# Designing a minibinder against a Staphylococcus YolD-like family protein

Target, a YolD-like family protein from Staphylococcus: MPEQFERLHQYAVDQTKIERPILSEDQIHELNQQIHIAFQEQCPIRVRYFKGGWIQTIKMMPDKINYLDQVLIGINLKQQQQIKLSLLDIVQITLCRNAS

Starting binder: SPMILAIMAFIFRLIKGGKVSEKDFEKLRQQYEQVKGSNPKAARLVSDLISELENAKSDKERKKVNLKYLTKFFDLDEEEEAANQ

All structures and effects on binding described here come from a prediction model, with nothing measured at the bench.

## Candidate 1: L67->Q and E81->T

By the model's reckoning, the variant carrying L67->Q and E81->T is a far weaker binder than its parent, the starting design. Both positions are on binder helix 4, where L67 rests against target I75 and E81 only grazes target S100. With the substitutions, the model cannot place the binder with confidence. I suspect the polar glutamine, a poor partner for isoleucine, but this pair cannot separate the two effects. The starting design remains the parent.

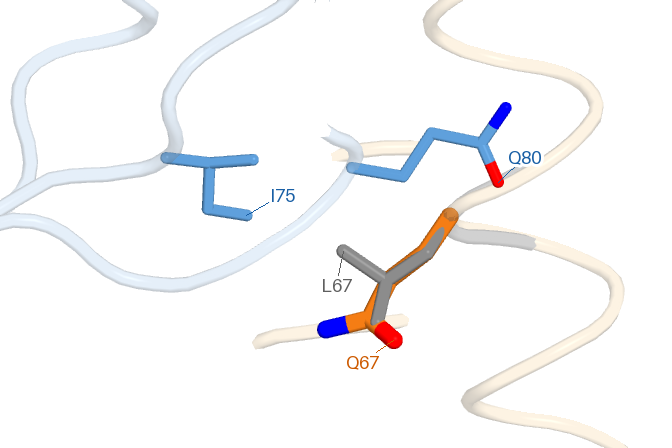
L67->Q laid onto the parent's pose, with the old side chain in gray, the new one in orange, and target I75 and Q80 in blue. Each close-up shows one of several predicted models, with close polar atoms joined by dashes; the text follows the consensus of the predictions, so the two can differ.

## Candidate 2: K36->R

With K36->R, predicted engagement of the target strengthens. The position is on binder helix 2, and neither lysine nor arginine makes a lasting contact with the target from there. The positive charge is conserved as well, so the contacts leave this gain unexplained. The variant becomes the parent, and R36 is carried forward.

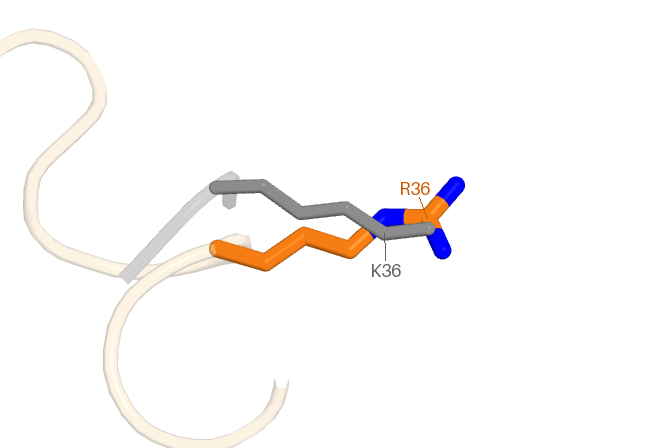
K36->R, with no target residue near enough to be drawn.

## Candidate 3: A9->S

The computed effect of A9->S, judged against the parent, is a reduction in binding. A9, on binder helix 1, just brushes target Q42, whereas serine sits against that glutamine and hydrogen bonds to it. An added hydrogen bond need not be a net gain, since both partners give up water to form it. Serine also favors a helix less than alanine does, and either cost could account for the loss. The parent keeps A9.

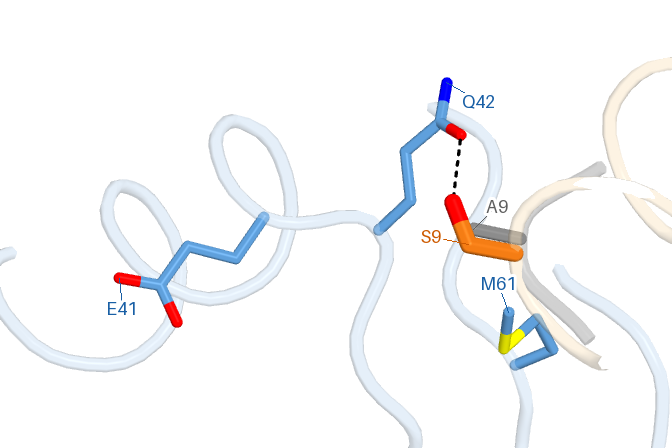
A9->S beside target E41, Q42 and M61.

## Candidate 4: F74->N

The model rates the F74->N variant a stronger binder than the parent. From binder helix 4, F74 spreads its ring across target P44, K59, L77, K78 and C96. The smaller asparagine keeps only K59 and L77 of these, but adds a hydrogen bond to K59. Elsewhere, binder M8 comes away from target P44, and binder E78 loses its packing against target K59 while retaining the salt bridge.

So the prediction improves despite the lost packing. Perhaps, with these neighbors, an amide suits the charged end of the lysine well enough to make up for the ring. This variant, with R36 and N74, is the new parent.

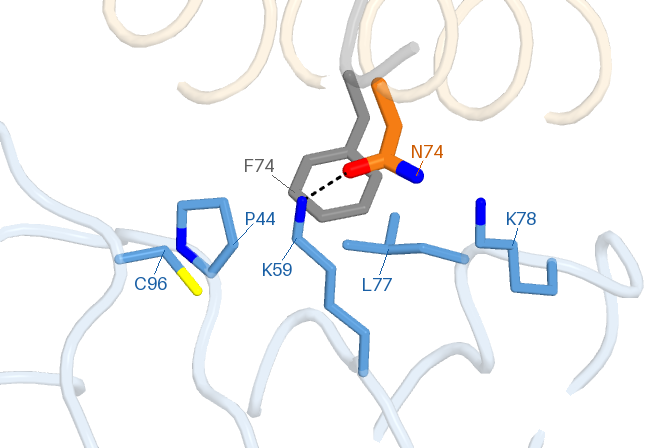
F74->N among target P44, K59, L77, K78 and C96.

## Candidate 5: L67->N

With L67->N, modelled engagement of the target falls sharply. In the parent, this helix 4 leucine lies against target I75 and Q80, and with asparagine there is no dependable arrangement of the complex. This time the substitution stands alone, so the loss belongs to position 67. Asparagine is close to leucine in size but polar and less comfortable in a helix, which suggests that the site needs a well-supported nonpolar surface over I75. L67 stays.

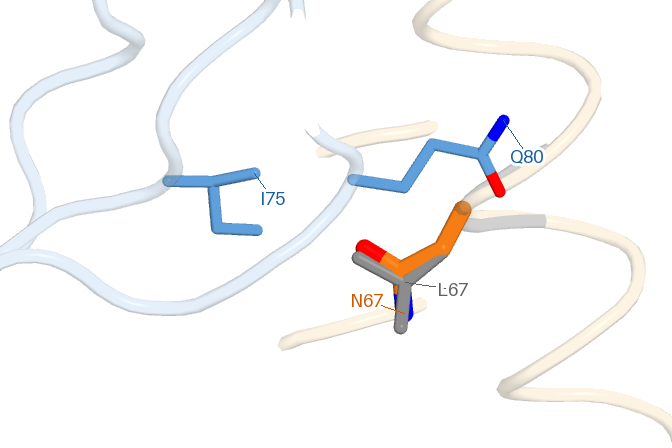
L67->N laid onto the parent's pose, next to target I75 and Q80.

## Candidate 6: D77->W

The predicted effect of D77->W on binding is a large reduction relative to the parent. D77, on binder helix 4, makes only glancing contact with target K59, while tryptophan leans on both K59 and C96 of the target. The added packing does not explain the loss. One possibility is that the indole, about a helical turn from binder N74, disturbs the polar setting in which that asparagine meets K59. The parent is unchanged.

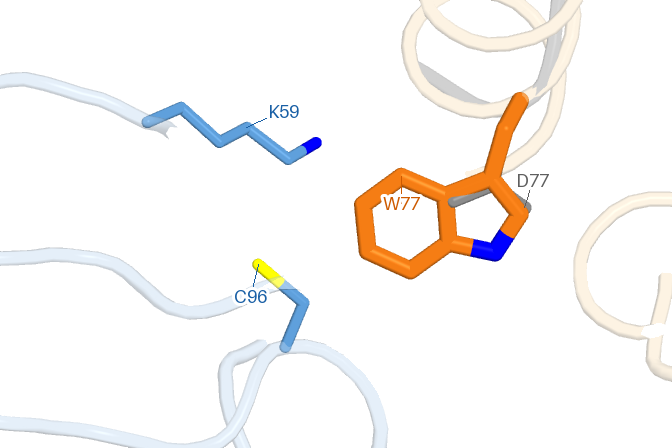
D77->W with target K59 and C96.

## Candidate 7: K16->H

As the model sees it, the K16->H variant is a weaker binder than the parent. K16, on binder helix 1, lies alongside target D63. Histidine makes a hydrogen bond to that aspartate, but the salt bridge between binder D75 and target K78 disappears. Histidine is shorter than lysine and mostly uncharged at neutral pH, so it probably complements the carboxylate less well, and the lost bridge may add to the cost. The parent retains K16.

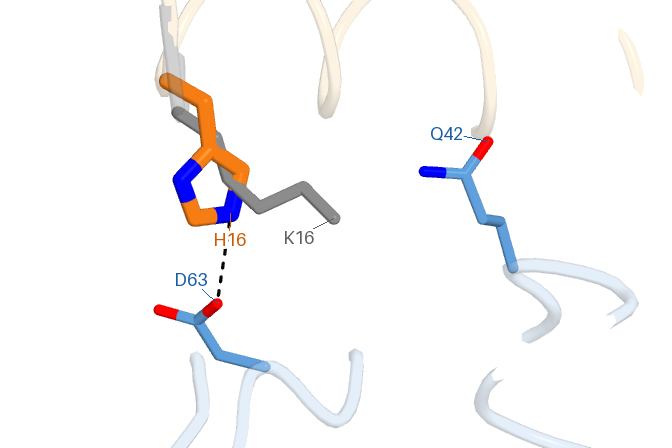
K16->H near target Q42 and D63.

## Candidate 8: F12->V

Engagement of the target by the F12->V variant is predicted to drop steeply. F12 projects from binder helix 1 onto a patch of target strands formed by M61, P62, D63 and I75. With valine, the model no longer settles on a binding mode. Both side chains are hydrophobic, so the likely issue is size and shape: a short, beta-branched residue cannot cover what a phenyl ring covers, and it is also a poorer fit for a helix. F12 is kept.

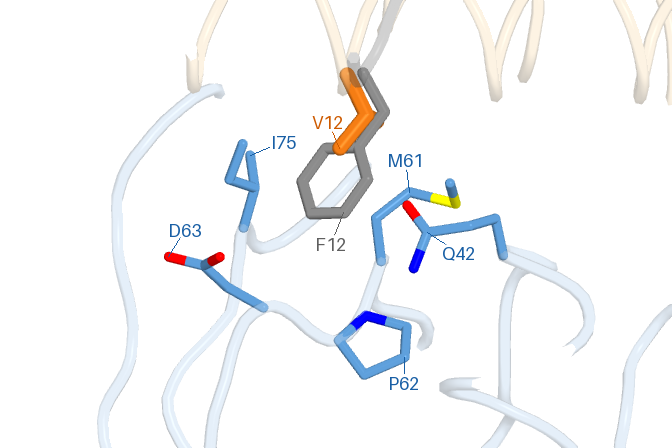
F12->V facing target Q42, M61, P62, D63 and I75.

## Candidate 9: L67->K and T71->S

The combined effect of L67->K and T71->S is a large reduction in computed binding. On the parent's helix 4, L67 contacts target I75 and Q80, while T71 touches Q80 and hydrogen bonds to the backbone of target L77. The variant cannot be positioned reliably, so there are no new contacts to read. Serine retains a hydroxyl but gives up a methyl group, and lysine brings a charge to a nonpolar contact. Candidate 5 makes position 67 the likelier culprit, though serine may contribute. Neither substitution is kept.

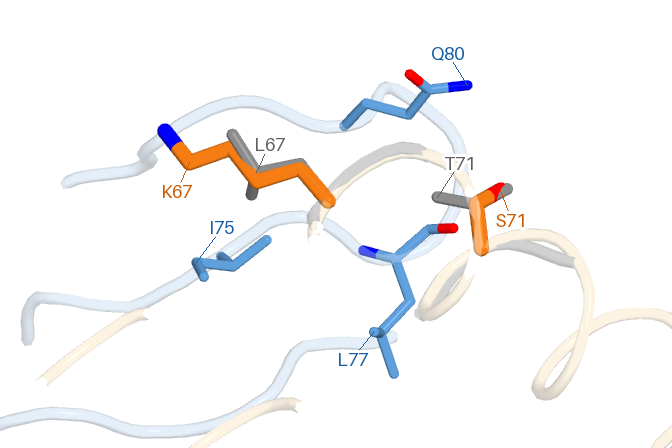
L67->K and T71->S laid onto the parent's pose, with target I75, L77 and Q80.

## Candidate 10: L67->M

By the model's estimate, the L67->M variant is about as good a binder as the parent. Methionine reaches from helix 4 to the same target residues as leucine, I75 and Q80. Set beside the asparagine result, this suggests that the position needs an aliphatic, nonpolar side chain of moderate size, with some freedom in its exact shape. With no clear gain, the parent keeps leucine.

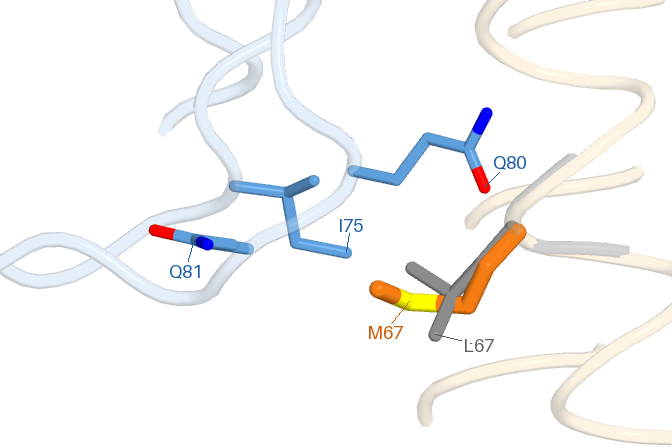
L67->M beside target I75, Q80 and Q81.

## Candidate 11: L67->W and E78->K

With L67->W and E78->K together, predicted engagement of the target weakens drastically. In the parent, L67 meets target I75 and Q80, and E78, further along helix 4, forms salt bridges with target K59 and K78. The variant yields no trustworthy placement. Tryptophan may be too bulky for a site that accepts leucine and methionine, and the new lysine would face like charges on the target. Either could be enough, and the pair is dropped.

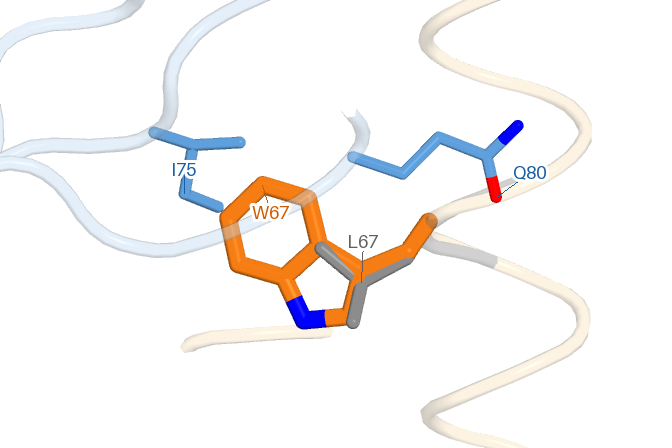
L67->W laid onto the parent's pose, against target I75 and Q80.

## Candidate 12: N74->F and D77->W

Judged against the parent, the modelled effect of N74->F with D77->W is an improvement in binding. On binder helix 4, position 74 gives up its hydrogen bond to target K59, and the restored ring again spans target P44, K59, L77, K78 and C96. Where D77 hardly reached K59, W77 now lies against target C96 and R97.

Compare candidate 6, where the same tryptophan, next to N74, sat on K59 and C96 and fared very badly. Phenylalanine, for its part, did less well than asparagine while position 77 was aspartate. The positions appear to be coupled: F74 may steer the indole toward R97, letting the rings form a continuous surface around C96. The new parent carries R36, F74 and W77.

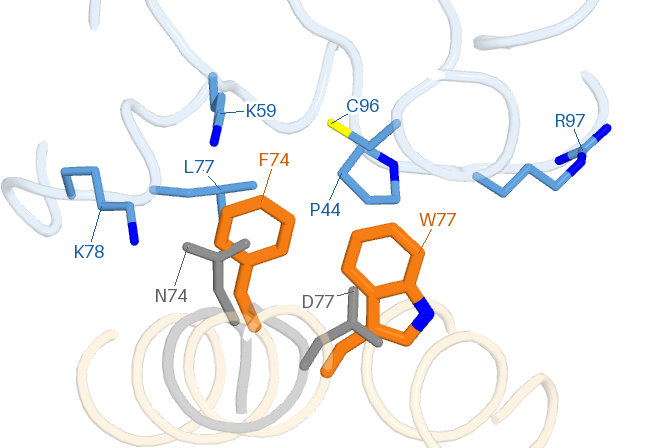
N74->F and D77->W with target P44, K59, L77, K78, C96 and R97.

## Candidate 13: A9->R and E78->R

The model judges the variant with A9->R and E78->R a much weaker binder than the parent. A9 on helix 1 only skims target Q42, while E78 on helix 4 pairs with target K59 and K78. With both arginines, the binder's position becomes uncertain. As in candidate 11, reversing the charge at binder position 78 plausibly turns attraction into repulsion. Again it is not tested alone, however, and a long arginine at position 9 could crowd the interface. The parent stands.

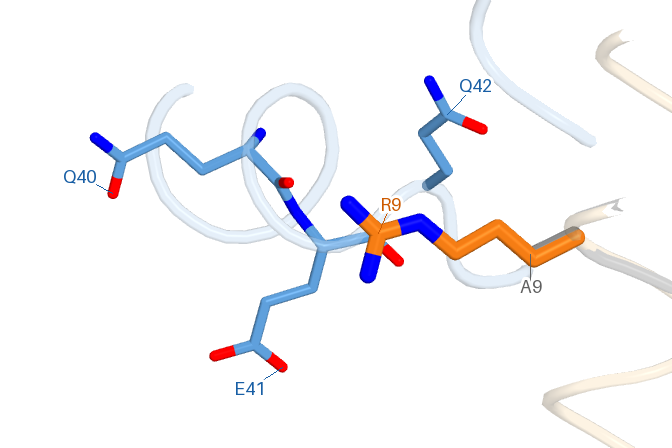
A9->R laid onto the parent's pose, near target Q40, E41 and Q42.

## Candidate 14: P2->A

Computed engagement of the target by the P2->A variant is essentially unchanged. The position lies at the start of binder helix 1, where neither residue holds a contact with the target. Proline is usually well tolerated in a helix's first turn, so there may be little strain for alanine to relieve. P2 remains in the parent.

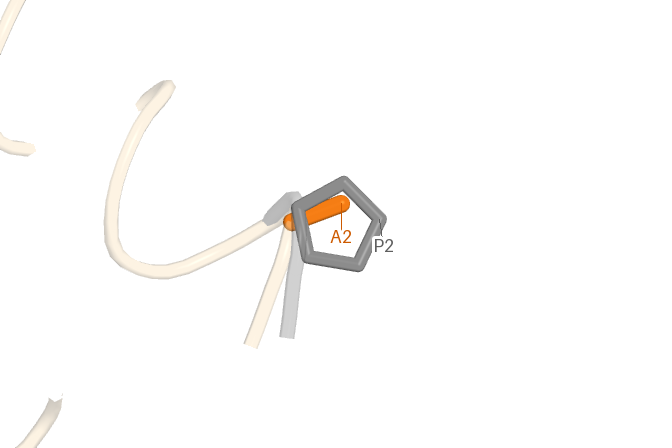
P2->A, with no target residue close enough to show.

## Candidate 15: W77->M

The expected effect of W77->M is a reduction in binding compared with the parent. On helix 4, methionine keeps the contact with target C96 but trades target R97 for N98. Packing is also lost between binder M8 and target L77, and between binder L70 and target M61, while binder K16 exchanges its packing against target D63 for a salt bridge. A flat indole probably suits the arginine better than a flexible chain does, and it may help seat the rest of the interface. W77 stays.

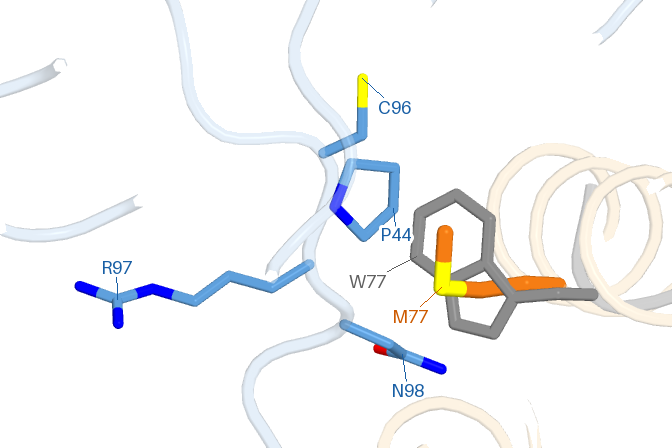
W77->M among target P44, C96, R97 and N98.

## Candidate 16: E54->K

By the model's reckoning, the E54->K variant binds about as well as the parent. The position is on binder helix 3 and has no persistent contact with the target before or after. Even a charge reversal seems to matter little here, presumably because there is no partner across the interface to lose. The substitution is not carried forward.

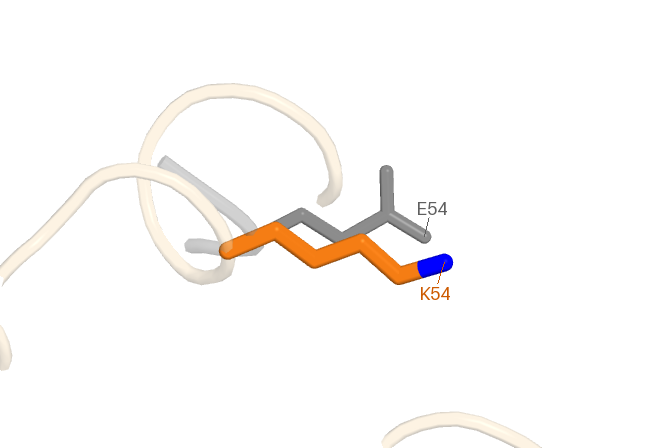
E54->K, with no target residue within drawing range.

## Candidate 17: T71->H

With T71->H, predicted engagement of the target wanes. T71, on binder helix 4, hydrogen bonds to the backbone of target L77 and rests against target Q80. Histidine makes hydrogen bonds to the backbone at both L77 and Q80 and packs against both, and binder F12 gains a contact with target Q42. These richer contacts do not account for the loss, although fitting a larger ring so near the backbone may carry a cost. The parent keeps T71.

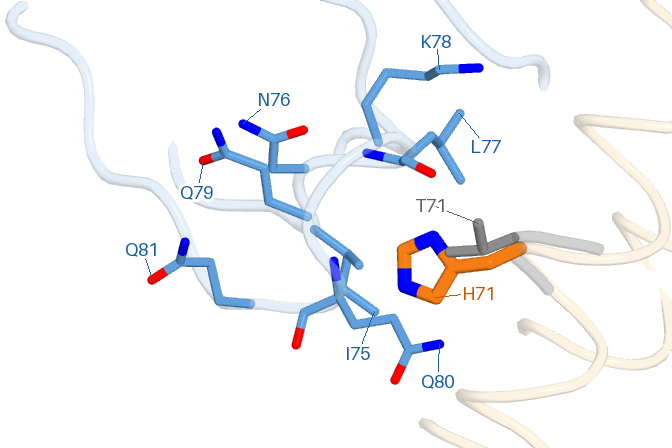
T71->H alongside the target stretch from I75 to Q81, including L77 and Q80.

## Candidate 18: L70->H

The effect of L70->H on modelled binding is a large reduction from the parent. L70, on binder helix 4, nestles among target M61, I75 and L77, all of them hydrophobic. With histidine, the model finds no convincing placement for the binder. The likely reason is that a polar, planar imidazole would be buried among side chains that offer it no good hydrogen bond partner. L70 is retained.

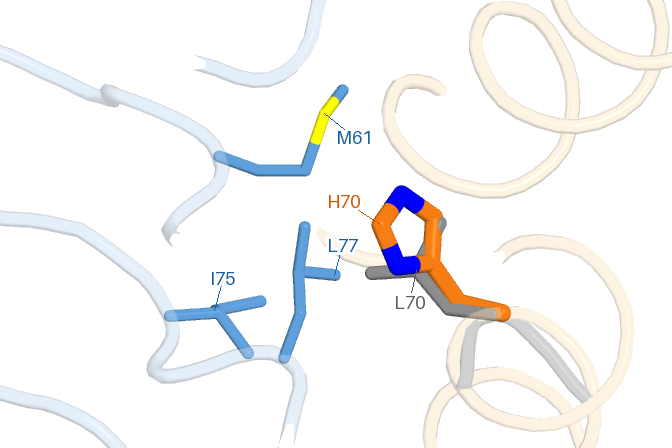
L70->H laid onto the parent's pose, with target M61, I75 and L77.

## The final design and what this target wants

The best design is candidate 12: SPMILAIMAFIFRLIKGGKVSEKDFEKLRQQYEQVRGSNPKAARLVSDLISELENAKSDKERKKVNLKYLTKFFDLWEEEEAANQ

It differs from the start by K36->R and D77->W, since position 74 has returned to phenylalanine. It is predicted to bind far better than the starting design, and its interface is modelled with confidence.

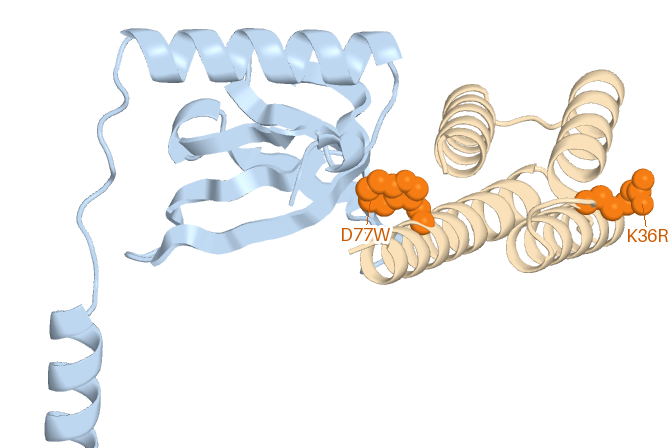
The whole final complex, with the target in pale blue, the binder in pale orange, and the side chains that differ from the start as orange spheres.

The predictions favor a binder whose helices 1 and 4 cover target M61, I75 and L77 with nonpolar side chains. On the binder, that means a large ring at F12, leucine or methionine at position 67, and leucine at position 70, with M8 and I15 adding contacts that were never varied. Shrinking F12, or putting a polar residue at 67 or 70, is very costly in the model.

Beside that core, the favored arrangement is the binder's aromatic pair F74 and W77, which reaches target P44, C96 and R97. These positions are best chosen together, because tryptophan helps beside phenylalanine and hurts beside asparagine.

At the polar contacts, the predictions prefer a compact binder T71 bonded to the backbone of target L77, binder K16 beside target D63, and a small binder A9 near target Q42. The acidic binder residues E78 and D75 meet target K78, and E78 also pairs with target K59. A positive charge at binder position 78 looks best avoided, although that evidence comes only from paired substitutions.

Away from the interface, the substitutions at binder positions 2 and 54 make little difference, and R36 is favored for no visible reason. Extra hydrogen bonds are a poor guide on their own: serine at 9 and histidine at 16 or 71 all form new ones, and each lowers predicted binding.